Redesigning an antibody Fv against a phage-type baseplate plug domain

Near the start of this target's chain sits an aspartate that faces the heavy chain of the antibody. In the starting model it meets an arginine, a serine and a tyrosine at once, so it asks for positive charge, hydrogen bonding and close packing in one small space. Around it the surface is an unusual mix: many acidic side chains, with a strip of isoleucine, tyrosine and proline running between them.

The target is the cyanophage baseplate Pam3 plug gp18 domain-containing protein from Secundilactobacillus. The binder is an antibody Fv, made of a VH and a VL domain. Everything said here about structure and binding comes from computer prediction; nothing has been measured.

Target sequence: MAQYDTIPCDPNQLPYEYTIIFDGKAYTLGFQYNEFSDQITVSISDDDGLIAREPLVLKQPIFQAVHYKDRLPLIELMPIDESGNEIEVNIDNLNLTVEIADTSTDLTDVGDDDG

Starting design: VH: EVQLQESGPSLVKPSQTLSLTCSVTGDSISRGRQSWIRKFPGNKLEYMGYISYSGATIYHPSLKSRISITRDTSKNQHYLQLSSVTTEDTATYYCANKDLYYWGEGTLVTVSA VL: DIVLTQSPATLSVTPGDSVSLSCRASQSVRNRLHWYQQKSHESPRLLIKYTSESVSGIPSRFSGSGSGTDFTLSINSVETEDFGMYFCQQSIGPIYTFGGGTKLEIK

This is the structural model for those sequences.
Amino acid sequence: MAQYDTIPCDPNQLPYEYTIIFDGKAYTLGFQYNEFSDQITVSISDDDGLIAREPLVLKQPIFQAVHYKDRLPLIELMPIDESGNEIEVNIDNLNLTVEIADTSTDLTDVGDDDG
Amino acid sequence: EVQLQESGPSLVKPSQTLSLTCSVTGDSISRGRQSWIRKFPGNKLEYMGYISYSGATIYHPSLKSRISITRDTSKNQHYLQLSSVTTEDTATYYCANKDLYYWGEGTLVTVSA
Amino acid sequence: DIVLTQSPATLSVTPGDSVSLSCRASQSVRNRLHWYQQKSHESPRLLIKYTSESVSGIPSRFSGSGSGTDFTLSINSVETEDFGMYFCQQSIGPIYTFGGGTKLEIK
Repeated sequence: MAQYDTIPCDPNQLPYEYTIIFDGKAYTLGFQYNEFSDQITVSISDDDGLIAREPLVLKQPIFQAVHYKDRLPLIELMPIDESGNEIEVNIDNLNLTVEIADTSTDLTDVGDDDG
Repeated sequence: EVQLQESGPSLVKPSQTLSLTCSVTGDSISRGRQSWIRKFPGNKLEYMGYISYSGATIYHPSLKSRISITRDTSKNQHYLQLSSVTTEDTATYYCANKDLYYWGEGTLVTVSA
Repeated sequence: DIVLTQSPATLSVTPGDSVSLSCRASQSVRNRLHWYQQKSHESPRLLIKYTSESVSGIPSRFSGSGSGTDFTLSINSVETEDFGMYFCQQSIGPIYTFGGGTKLEIK
């Protein structure tokens, strides 16, 4: 199993946002709950404003839209449940059994190498 | 055995940049988060931010215009820079690894004219 | 910001007493609450992680309990080596915060 770095999301504080720096550039990640779709959504913004907003879906990479490629960071973020038992991302499992993984991190650091 | 050691100046003048180094032995810094924490007079601890093993950084909002956390994995070191310091930045500075599991010994930095 | 409030600020006890230290969070931190000890001239040491999980090398007289917003560190039969500062810390948010600490001192 692979072991990735993760991006924090506190489901108890929705909606909220924080600044994160990828590759030397600052972005704002925002998280909110959409009651109509029953989904948690994540947005990414730079100094020029909102770039994208997408739902958190298990094993679905976010912020990969081609038409925003020049503004988006060169990373791959994806909600992952390594237990294999979860069927969705929701308020109860996010930041517990489901985490937002940075799958662009070093793949040589597989999960059986926990030091 | 994992060991962390902070190094840098103990006295810094106001408006200068505080620069600290954390030297790590016994584990690779590329395998976890590297954090900086400071303890103010009066025993108040403040988490300043981290650099992840992917190189992403998160900083305390009150510090984000003045702080830089970087690393050099070939030297197994990570670094704190805090610009435009004032006397309110006088504190003991700690580095920490593996999500605050391992702590350095701490270094007192005094900001005084 | 998630504020962690520790009480009491100072606790004076005799070795052999059993004590409880309180940490309250301004909003739920689920089980992402950790306890640290800092003795004079030492760096912080992790005592209890995730509310109640033991840490290797920490004496069994230290235990943690609670959930959500209300947390307790218990020390059963305080020893002379236990005097010092105790801090709680939350890891639920993107920026960790610490409580103001409880000083455990000899009566």

Residues are numbered sequentially along each chain as shown. Each design below is compared with the working design, the best predicted so far, and its mutations are carried forward only if it is predicted to be better.

Q: What happens with phenylalanine in place of Ser54 in VH, together with asparagine in place of Ser28 in VL? Ser54, in CDR-H2, hydrogen-bonds to target Asp102. Ser28, in CDR-L1, only grazes target Asn12.

A: The modelled interface deteriorates, and the working design stays as it was. Neither new side chain is placed reliably, so its contacts can't be described. Phenylalanine's side chain cannot hydrogen-bond to Asp102 as serine's does, which may contribute, but the two mutations are not separated.

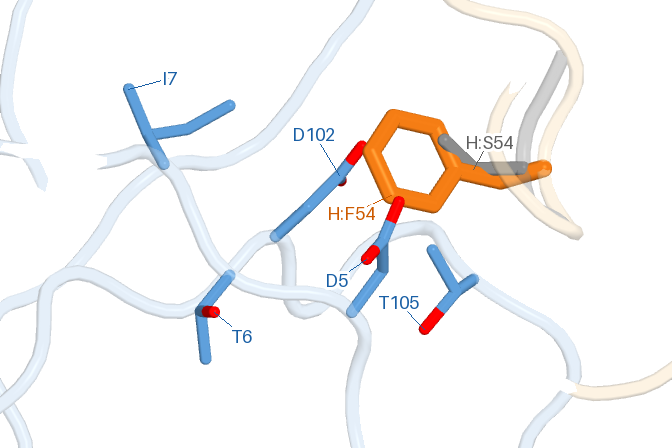
VH phenylalanine (orange) in place of Ser54 (gray), laid onto the earlier pose, with target residues including Asp5, Asp102 and Thr105 in blue. Throughout, dashed lines are the polar contacts of just the one model drawn; only those that persist from model to model count as bonds in the text.

Q: What about histidine in place of Lys98 in VH and glutamate in place of Pro94 in VL? Lys98, in CDR-H3, has no steady contact with the target. Pro94, in CDR-L3, packs against target Pro8, Tyr16 and Tyr18.

A: This pair is predicted to impair binding and is dropped. Both new side chains are uncertain in position. A likely factor is that glutamate puts a negative charge where a nonpolar ring had been resting on proline and two tyrosines, though histidine may share the blame.

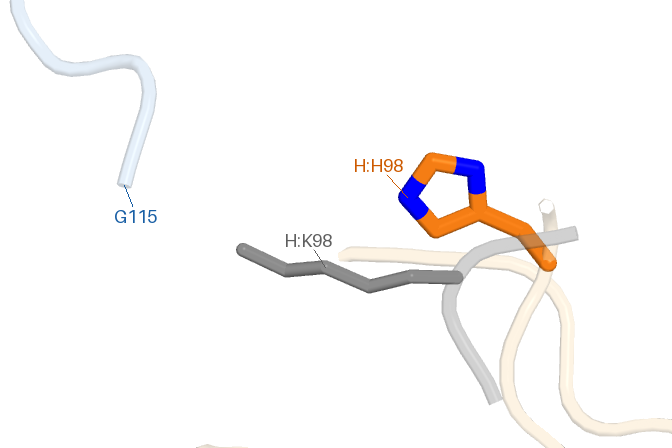
VH histidine in place of Lys98, laid onto the earlier pose, with target Gly115.

Q: Can CDR-H2 take glycine in place of Tyr53 and glutamine in place of Ser54, both in VH? Tyr53 packs on target Tyr4, Asp5 and Thr105, while Ser54 holds its hydrogen bond to Asp102.

A: The calculation disfavors this design, and the working design is kept. The new residues have no dependable placement. Glycine has no side chain with which to replace the tyrosine's packing, a plausible part of the loss, but the share due to glutamine is unknown.

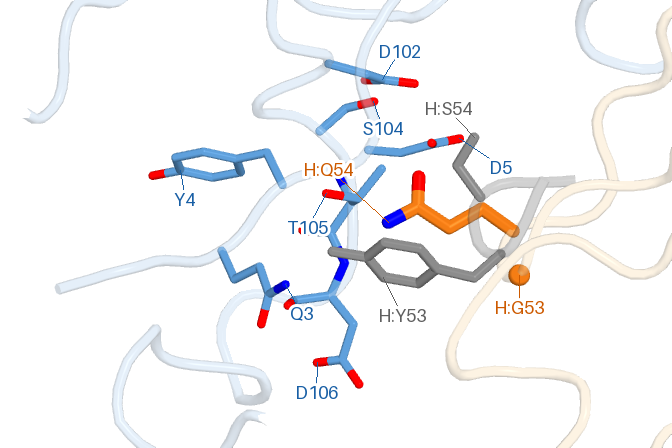
VH glycine in place of Tyr53 and glutamine in place of Ser54, laid onto the earlier pose, with target residues including Tyr4, Asp5, Asp102 and Thr105.

Q: What does methionine do in place of Ser52 in VH? This CDR-H2 serine makes a hydrogen bond to target Asp5.

A: The modelled interface improves by a large margin, and this becomes the working design. Met52 packs against Asp5 and also reaches Ile7. In VL, Arg32 gains a hydrogen bond to Asn95 and a salt bridge with Glu99, while Ile92 loses a backbone hydrogen bond to Asn95. The probable reason is that a longer, nonpolar side chain finds a nonpolar partner in Ile7 that serine did not touch.

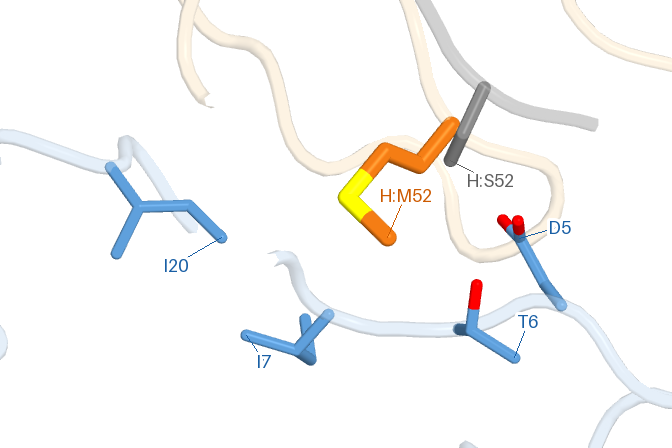
VH methionine in place of Ser52, with target Asp5, Thr6, Ile7 and Ile20.

Q: Would aromatic residues serve better, with tyrosine in place of Met52 in VH and tryptophan in place of Ile92 in VL? Met52 packs on target Asp5 and Ile7. Ile92, in CDR-L3, packs on target Asp10.

A: As a predicted binder this design is much poorer, so methionine and isoleucine stay. Neither aromatic side chain settles into a trustworthy position. Both are bulkier than what they replace, so crowding is possible, but the model can't confirm it or say which mutation costs more.

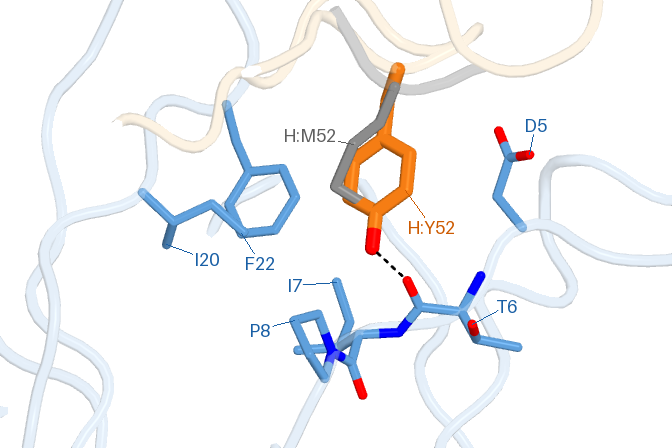
VH tyrosine in place of Met52, with target residues including Asp5, Ile7, Pro8 and Ile20.

Q: Does tyrosine in place of Ser28 in VL add anything? The serine, in CDR-L1, merely brushes target Asn12.

A: The calculation sees next to no change, and the mutation isn't carried forward. Tyr28 does pack on Asn12, but one more contact with a polar residue at this spot seems to be worth little.

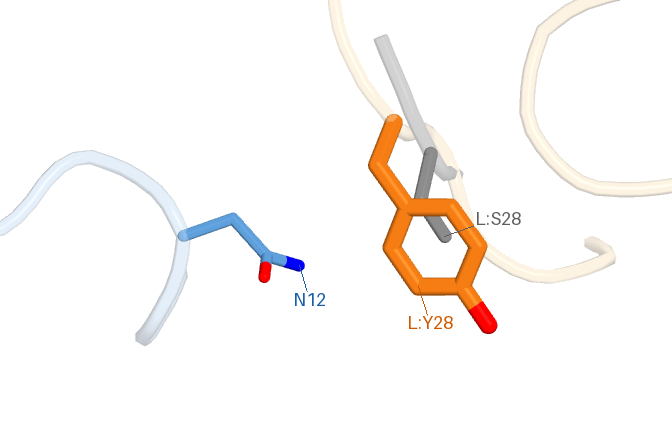
VL tyrosine in place of Ser28, with target Asn12.

Q: And tyrosine in place of Ser54 in VH, on its own? In the current model this CDR-H2 serine lies lightly against target Asp5, Ile75, Asp102 and Thr105.

A: Binding is predicted to be heavily impaired, and serine is retained. Yet Tyr54 packs on Asp102, Ser104 and Thr105, and its side chain hydrogen-bonds to the backbone of Thr105. Nearby, Met52 gains packing on Ile20 and Tyr53 loses Thr105. The contacts alone don't explain so large a drop; the tyrosine's size, which may displace its neighbor, is one possibility.

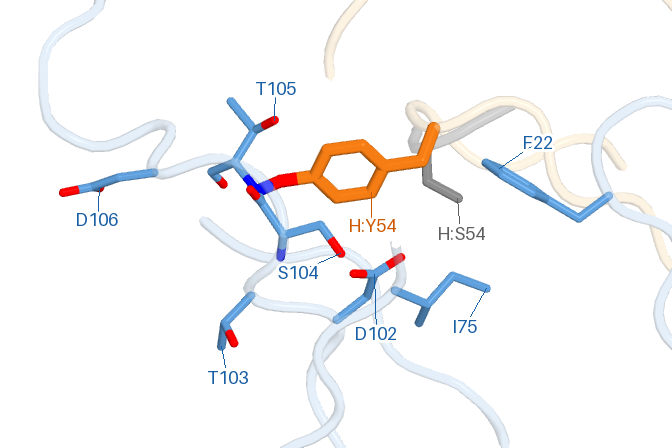
VH tyrosine in place of Ser54, with target residues including Ile75, Asp102, Ser104 and Thr105.

Q: What if two polar side chains are trimmed, with glycine in place of Arg31 in VH and asparagine in place of Gln27 in VL? Arg31, in CDR-H1, packs on target Val110. Gln27, in CDR-L1, hydrogen-bonds to target Asp10 and packs on Gln13.

A: This is a better predicted binder and becomes the working design. Gly31 has no steady contact, while the side chain of Asn27 hydrogen-bonds to the backbone of Asn12. Elsewhere in VL, Ile2 now packs on Gln13 and Ile92 on Asn95. The shorter asparagine may suit its new partner, but the gain belongs to the pair.

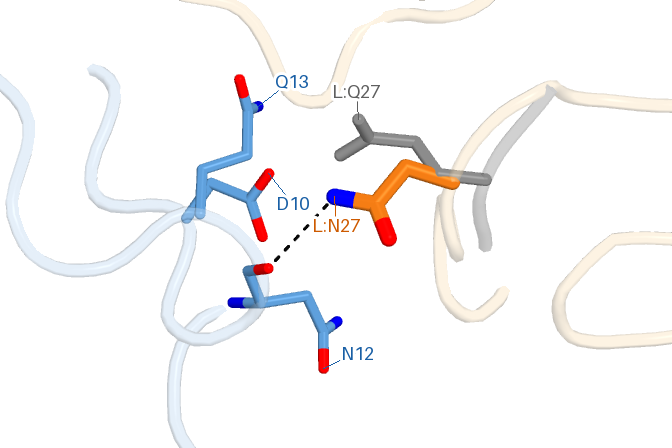
VL asparagine in place of Gln27, with target Asp10, Asn12 and Gln13.

Q: How does VH fare with tyrosine in place of both Ser30 and Ile58? Ser30, in CDR-H1, skims target Asp109. Ile58, in CDR-H2, packs on target Pro8, Tyr18 and Ile20.

A: The modelled interface gets worse, and both mutations are left behind. Tyr30 makes only marginal contact with Leu107 and Val110, and Tyr58 keeps Tyr18 but loses Pro8 and Ile20. VH Arg33 also loses its hydrogen bond to the backbone of Thr6. Less nonpolar packing around position 58 is a likely contributor, though the pair was tested together.

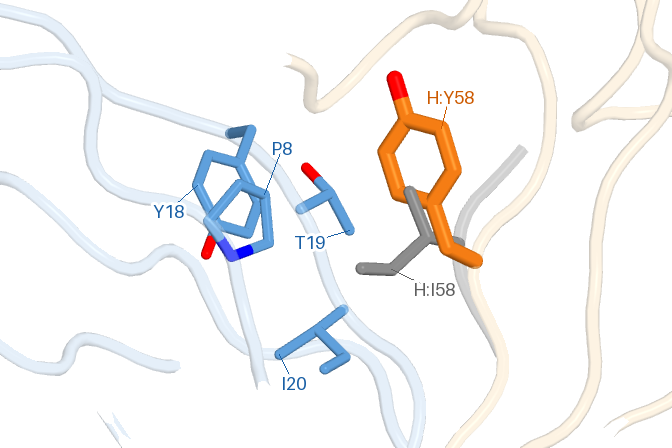
VH tyrosine in place of Ile58, with target Pro8, Tyr18, Thr19 and Ile20.

Q: Is there a case for arginine in place of Gly31 in VH? The glycine, in CDR-H1, touches nothing steadily, and arginine is what the starting design had here.

A: The prediction barely moves, so glycine remains. Arg31 forms a salt bridge with target Asp114, as opposite charges can, but Ser54 loses its hydrogen bond to Asp102. The two changes may roughly cancel.

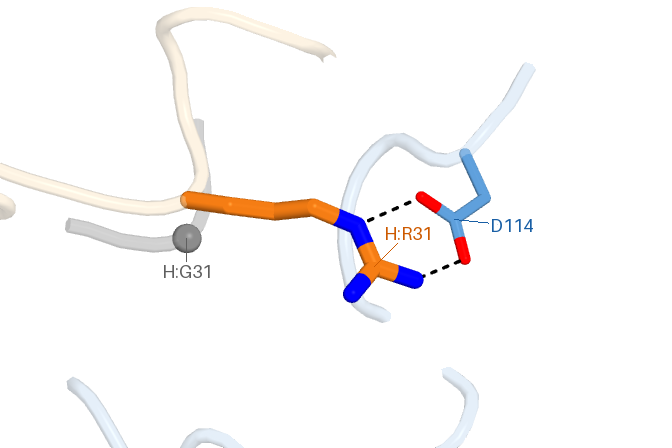
VH arginine in place of Gly31, with target Asp114.

Q: With the other changes in place, what does serine do in place of Met52 in VH? The methionine, in CDR-H2, packs on target Asp5 and Ile7.

A: The calculation disfavors the return to serine, and methionine stays. Ser52 recovers its hydrogen bond to Asp5 and Tyr53 packs on Tyr4, but Ala56 loses Ile20, and in VL Ile2 loses Gln13 and Ile92 loses Asn95. The polar contact with Asp5 seems not to make up for lost nonpolar packing on Ile7.

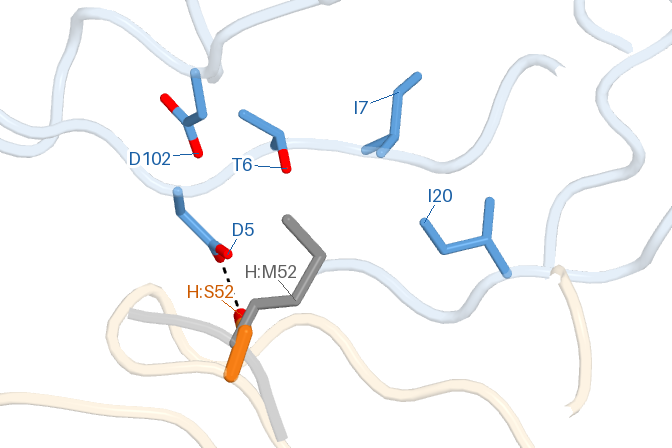
VH serine in place of Met52, with target residues including Asp5, Ile7, Ile20 and Asp102.

Q: Next, leucine in place of Thr57 in VH with asparagine in place of Arg32 in VL. Thr57, in CDR-H2, pairs backbone to backbone with target Ile21. Arg32, in CDR-L1, hydrogen-bonds to the backbone of target Asn95, packs on it, and forms a salt bridge with Glu99. What is the result?

A: The design comes out about level with the working one and is not adopted. Leu57 keeps the backbone pairing and adds packing on Ile21, a natural match of nonpolar groups, whereas Asn32 has no steady contact. A gain on one side may be hiding a loss on the other.

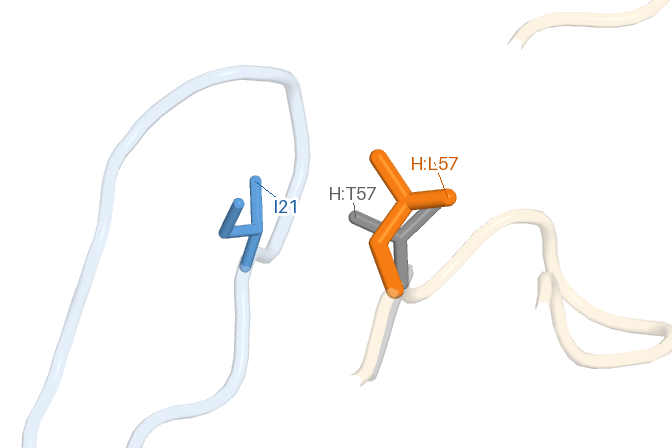
VH leucine in place of Thr57, with target Ile21.

Q: What about aspartate in place of Thr57 in VH and lysine in place of Arg30 in VL? Thr57 pairs with Ile21 through its backbone. Arg30, in CDR-L1, hydrogen-bonds to the backbone of target Ile91, Asp92 and Leu94 and packs on Leu96.

A: This is a poorer predicted binder, and neither mutation is kept. Asp57 retains the backbone pairing and packs on Ile21; Lys30 keeps its other contacts but loses the hydrogen bond to Leu94. A negative charge beside a nonpolar residue on an acidic target is a plausible handicap, as is the lost bond.

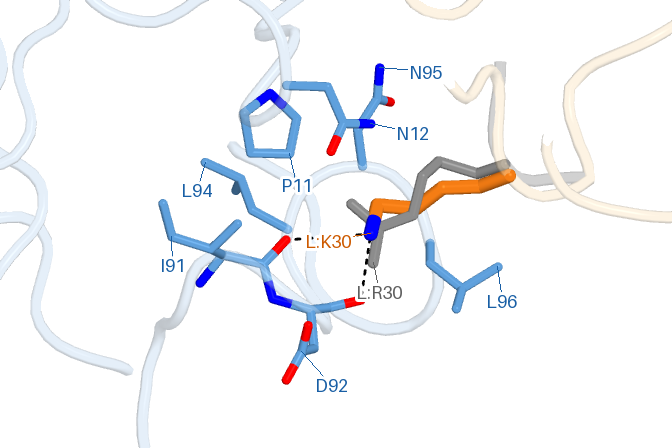
VL lysine in place of Arg30, with target residues including Ile91, Asp92, Leu94 and Leu96.

Q: How much does the shape of a side chain matter, with leucine in place of Ile92 in VL? This CDR-L3 isoleucine packs on target Asp10 and Asn95.

A: Predicted binding suffers badly, and isoleucine is kept. Leu92 still packs on both residues and even gains a backbone hydrogen bond to Asn95; the one listed loss is Ile2's packing on Gln13. These contacts don't account for the size of the drop.

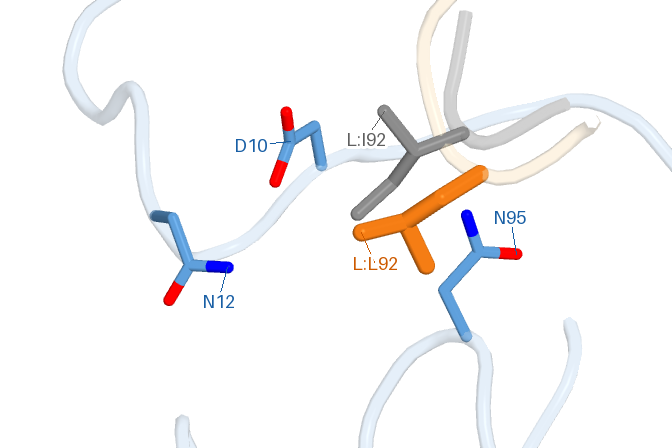
VL leucine in place of Ile92, with target Asp10, Asn12 and Asn95.

Q: And a slightly smaller residue, valine in place of Ile58 in VH? The isoleucine, in CDR-H2, packs on target Pro8, Tyr18 and Ile20.

A: The modelled interface weakens, and the working design is unchanged. Val58 holds on to Tyr18 and Ile20 but no longer packs on Pro8, probably because it is shorter.

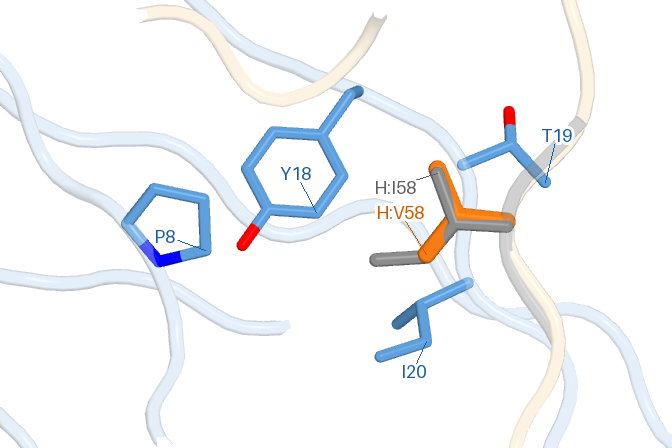
VH valine in place of Ile58, with target Pro8, Tyr18, Thr19 and Ile20.

Q: What do asparagine in place of Ile29 and leucine in place of Tyr53 do together in VH? Ile29, in CDR-H1, has no steady contact. Tyr53, in CDR-H2, makes a backbone hydrogen bond to target Asp5 and packs on Asp5, Thr105 and Asp106.

A: The calculation favors this design, which becomes the working design. Asn29 packs on Val110. Leu53 keeps the backbone bond and Thr105, gives up its packing on the two aspartates, and gains Val110. Arg33 loses its hydrogen bond to the backbone of Thr6, and VL Ile92 loses Asn95. Nonpolar leucine probably suits Val110, but the credit is shared with Asn29.

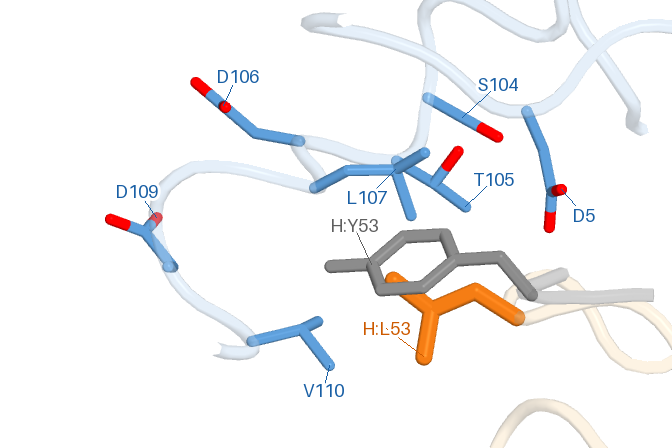
VH leucine in place of Tyr53, with target residues including Asp5, Thr105, Asp106 and Val110.

That last design is the best overall, and it is predicted to be a far better binder than the start. It carries Asn29, Gly31, Met52 and Leu53 in VH and Asn27 in VL.

Final design: VH: EVQLQESGPSLVKPSQTLSLTCSVTGDSNSGGRQSWIRKFPGNKLEYMGYIMLSGATIYHPSLKSRISITRDTSKNQHYLQLSSVTTEDTATYYCANKDLYYWGEGTLVTVSA VL: DIVLTQSPATLSVTPGDSVSLSCRASNSVRNRLHWYQQKSHESPRLLIKYTSESVSGIPSRFSGSGSGTDFTLSINSVETEDFGMYFCQQSIGPIYTFGGGTKLEIK

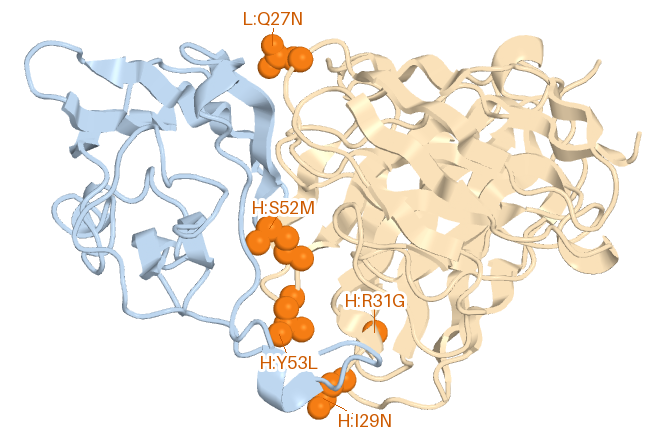
The whole final complex, with the target in pale blue, the binder in pale orange, and the side chains that differ from the start as orange spheres.

What does this target want from a binder? The predictions favor a nonpolar core in CDR-H2 with charge around it. At VH 52, methionine beats serine in two separate comparisons. At VH 58, isoleucine is preferred: valine alone is worse, and tyrosine is worse as part of a pair. Leucine at VH 53 looks promising beside Val110, with its credit shared. VH 54 is best left as a small serine near Asp102, since tyrosine alone is strongly disfavored and the pairs with phenylalanine or glutamine also lose. VH 57 holds Ile21 through its backbone; leucine appears tolerable there and aspartate doubtful.

In VL, Ile92 should stay, given the large predicted loss with leucine. Pro94 suits its proline and tyrosine neighbors, and swapping it for glutamate is a poor bet, though that was tested only in a pair. Positive charge fits the acidic rim: in the final model VH Arg33 and Lys98 both form salt bridges with Asp5, and VL Arg32 forms one with Glu99. More charge isn't always better, however, as arginine at VH 31 brings no clear gain. What to avoid is added negative charge, bulk at VH 54, and judging a mutation by its new contacts alone.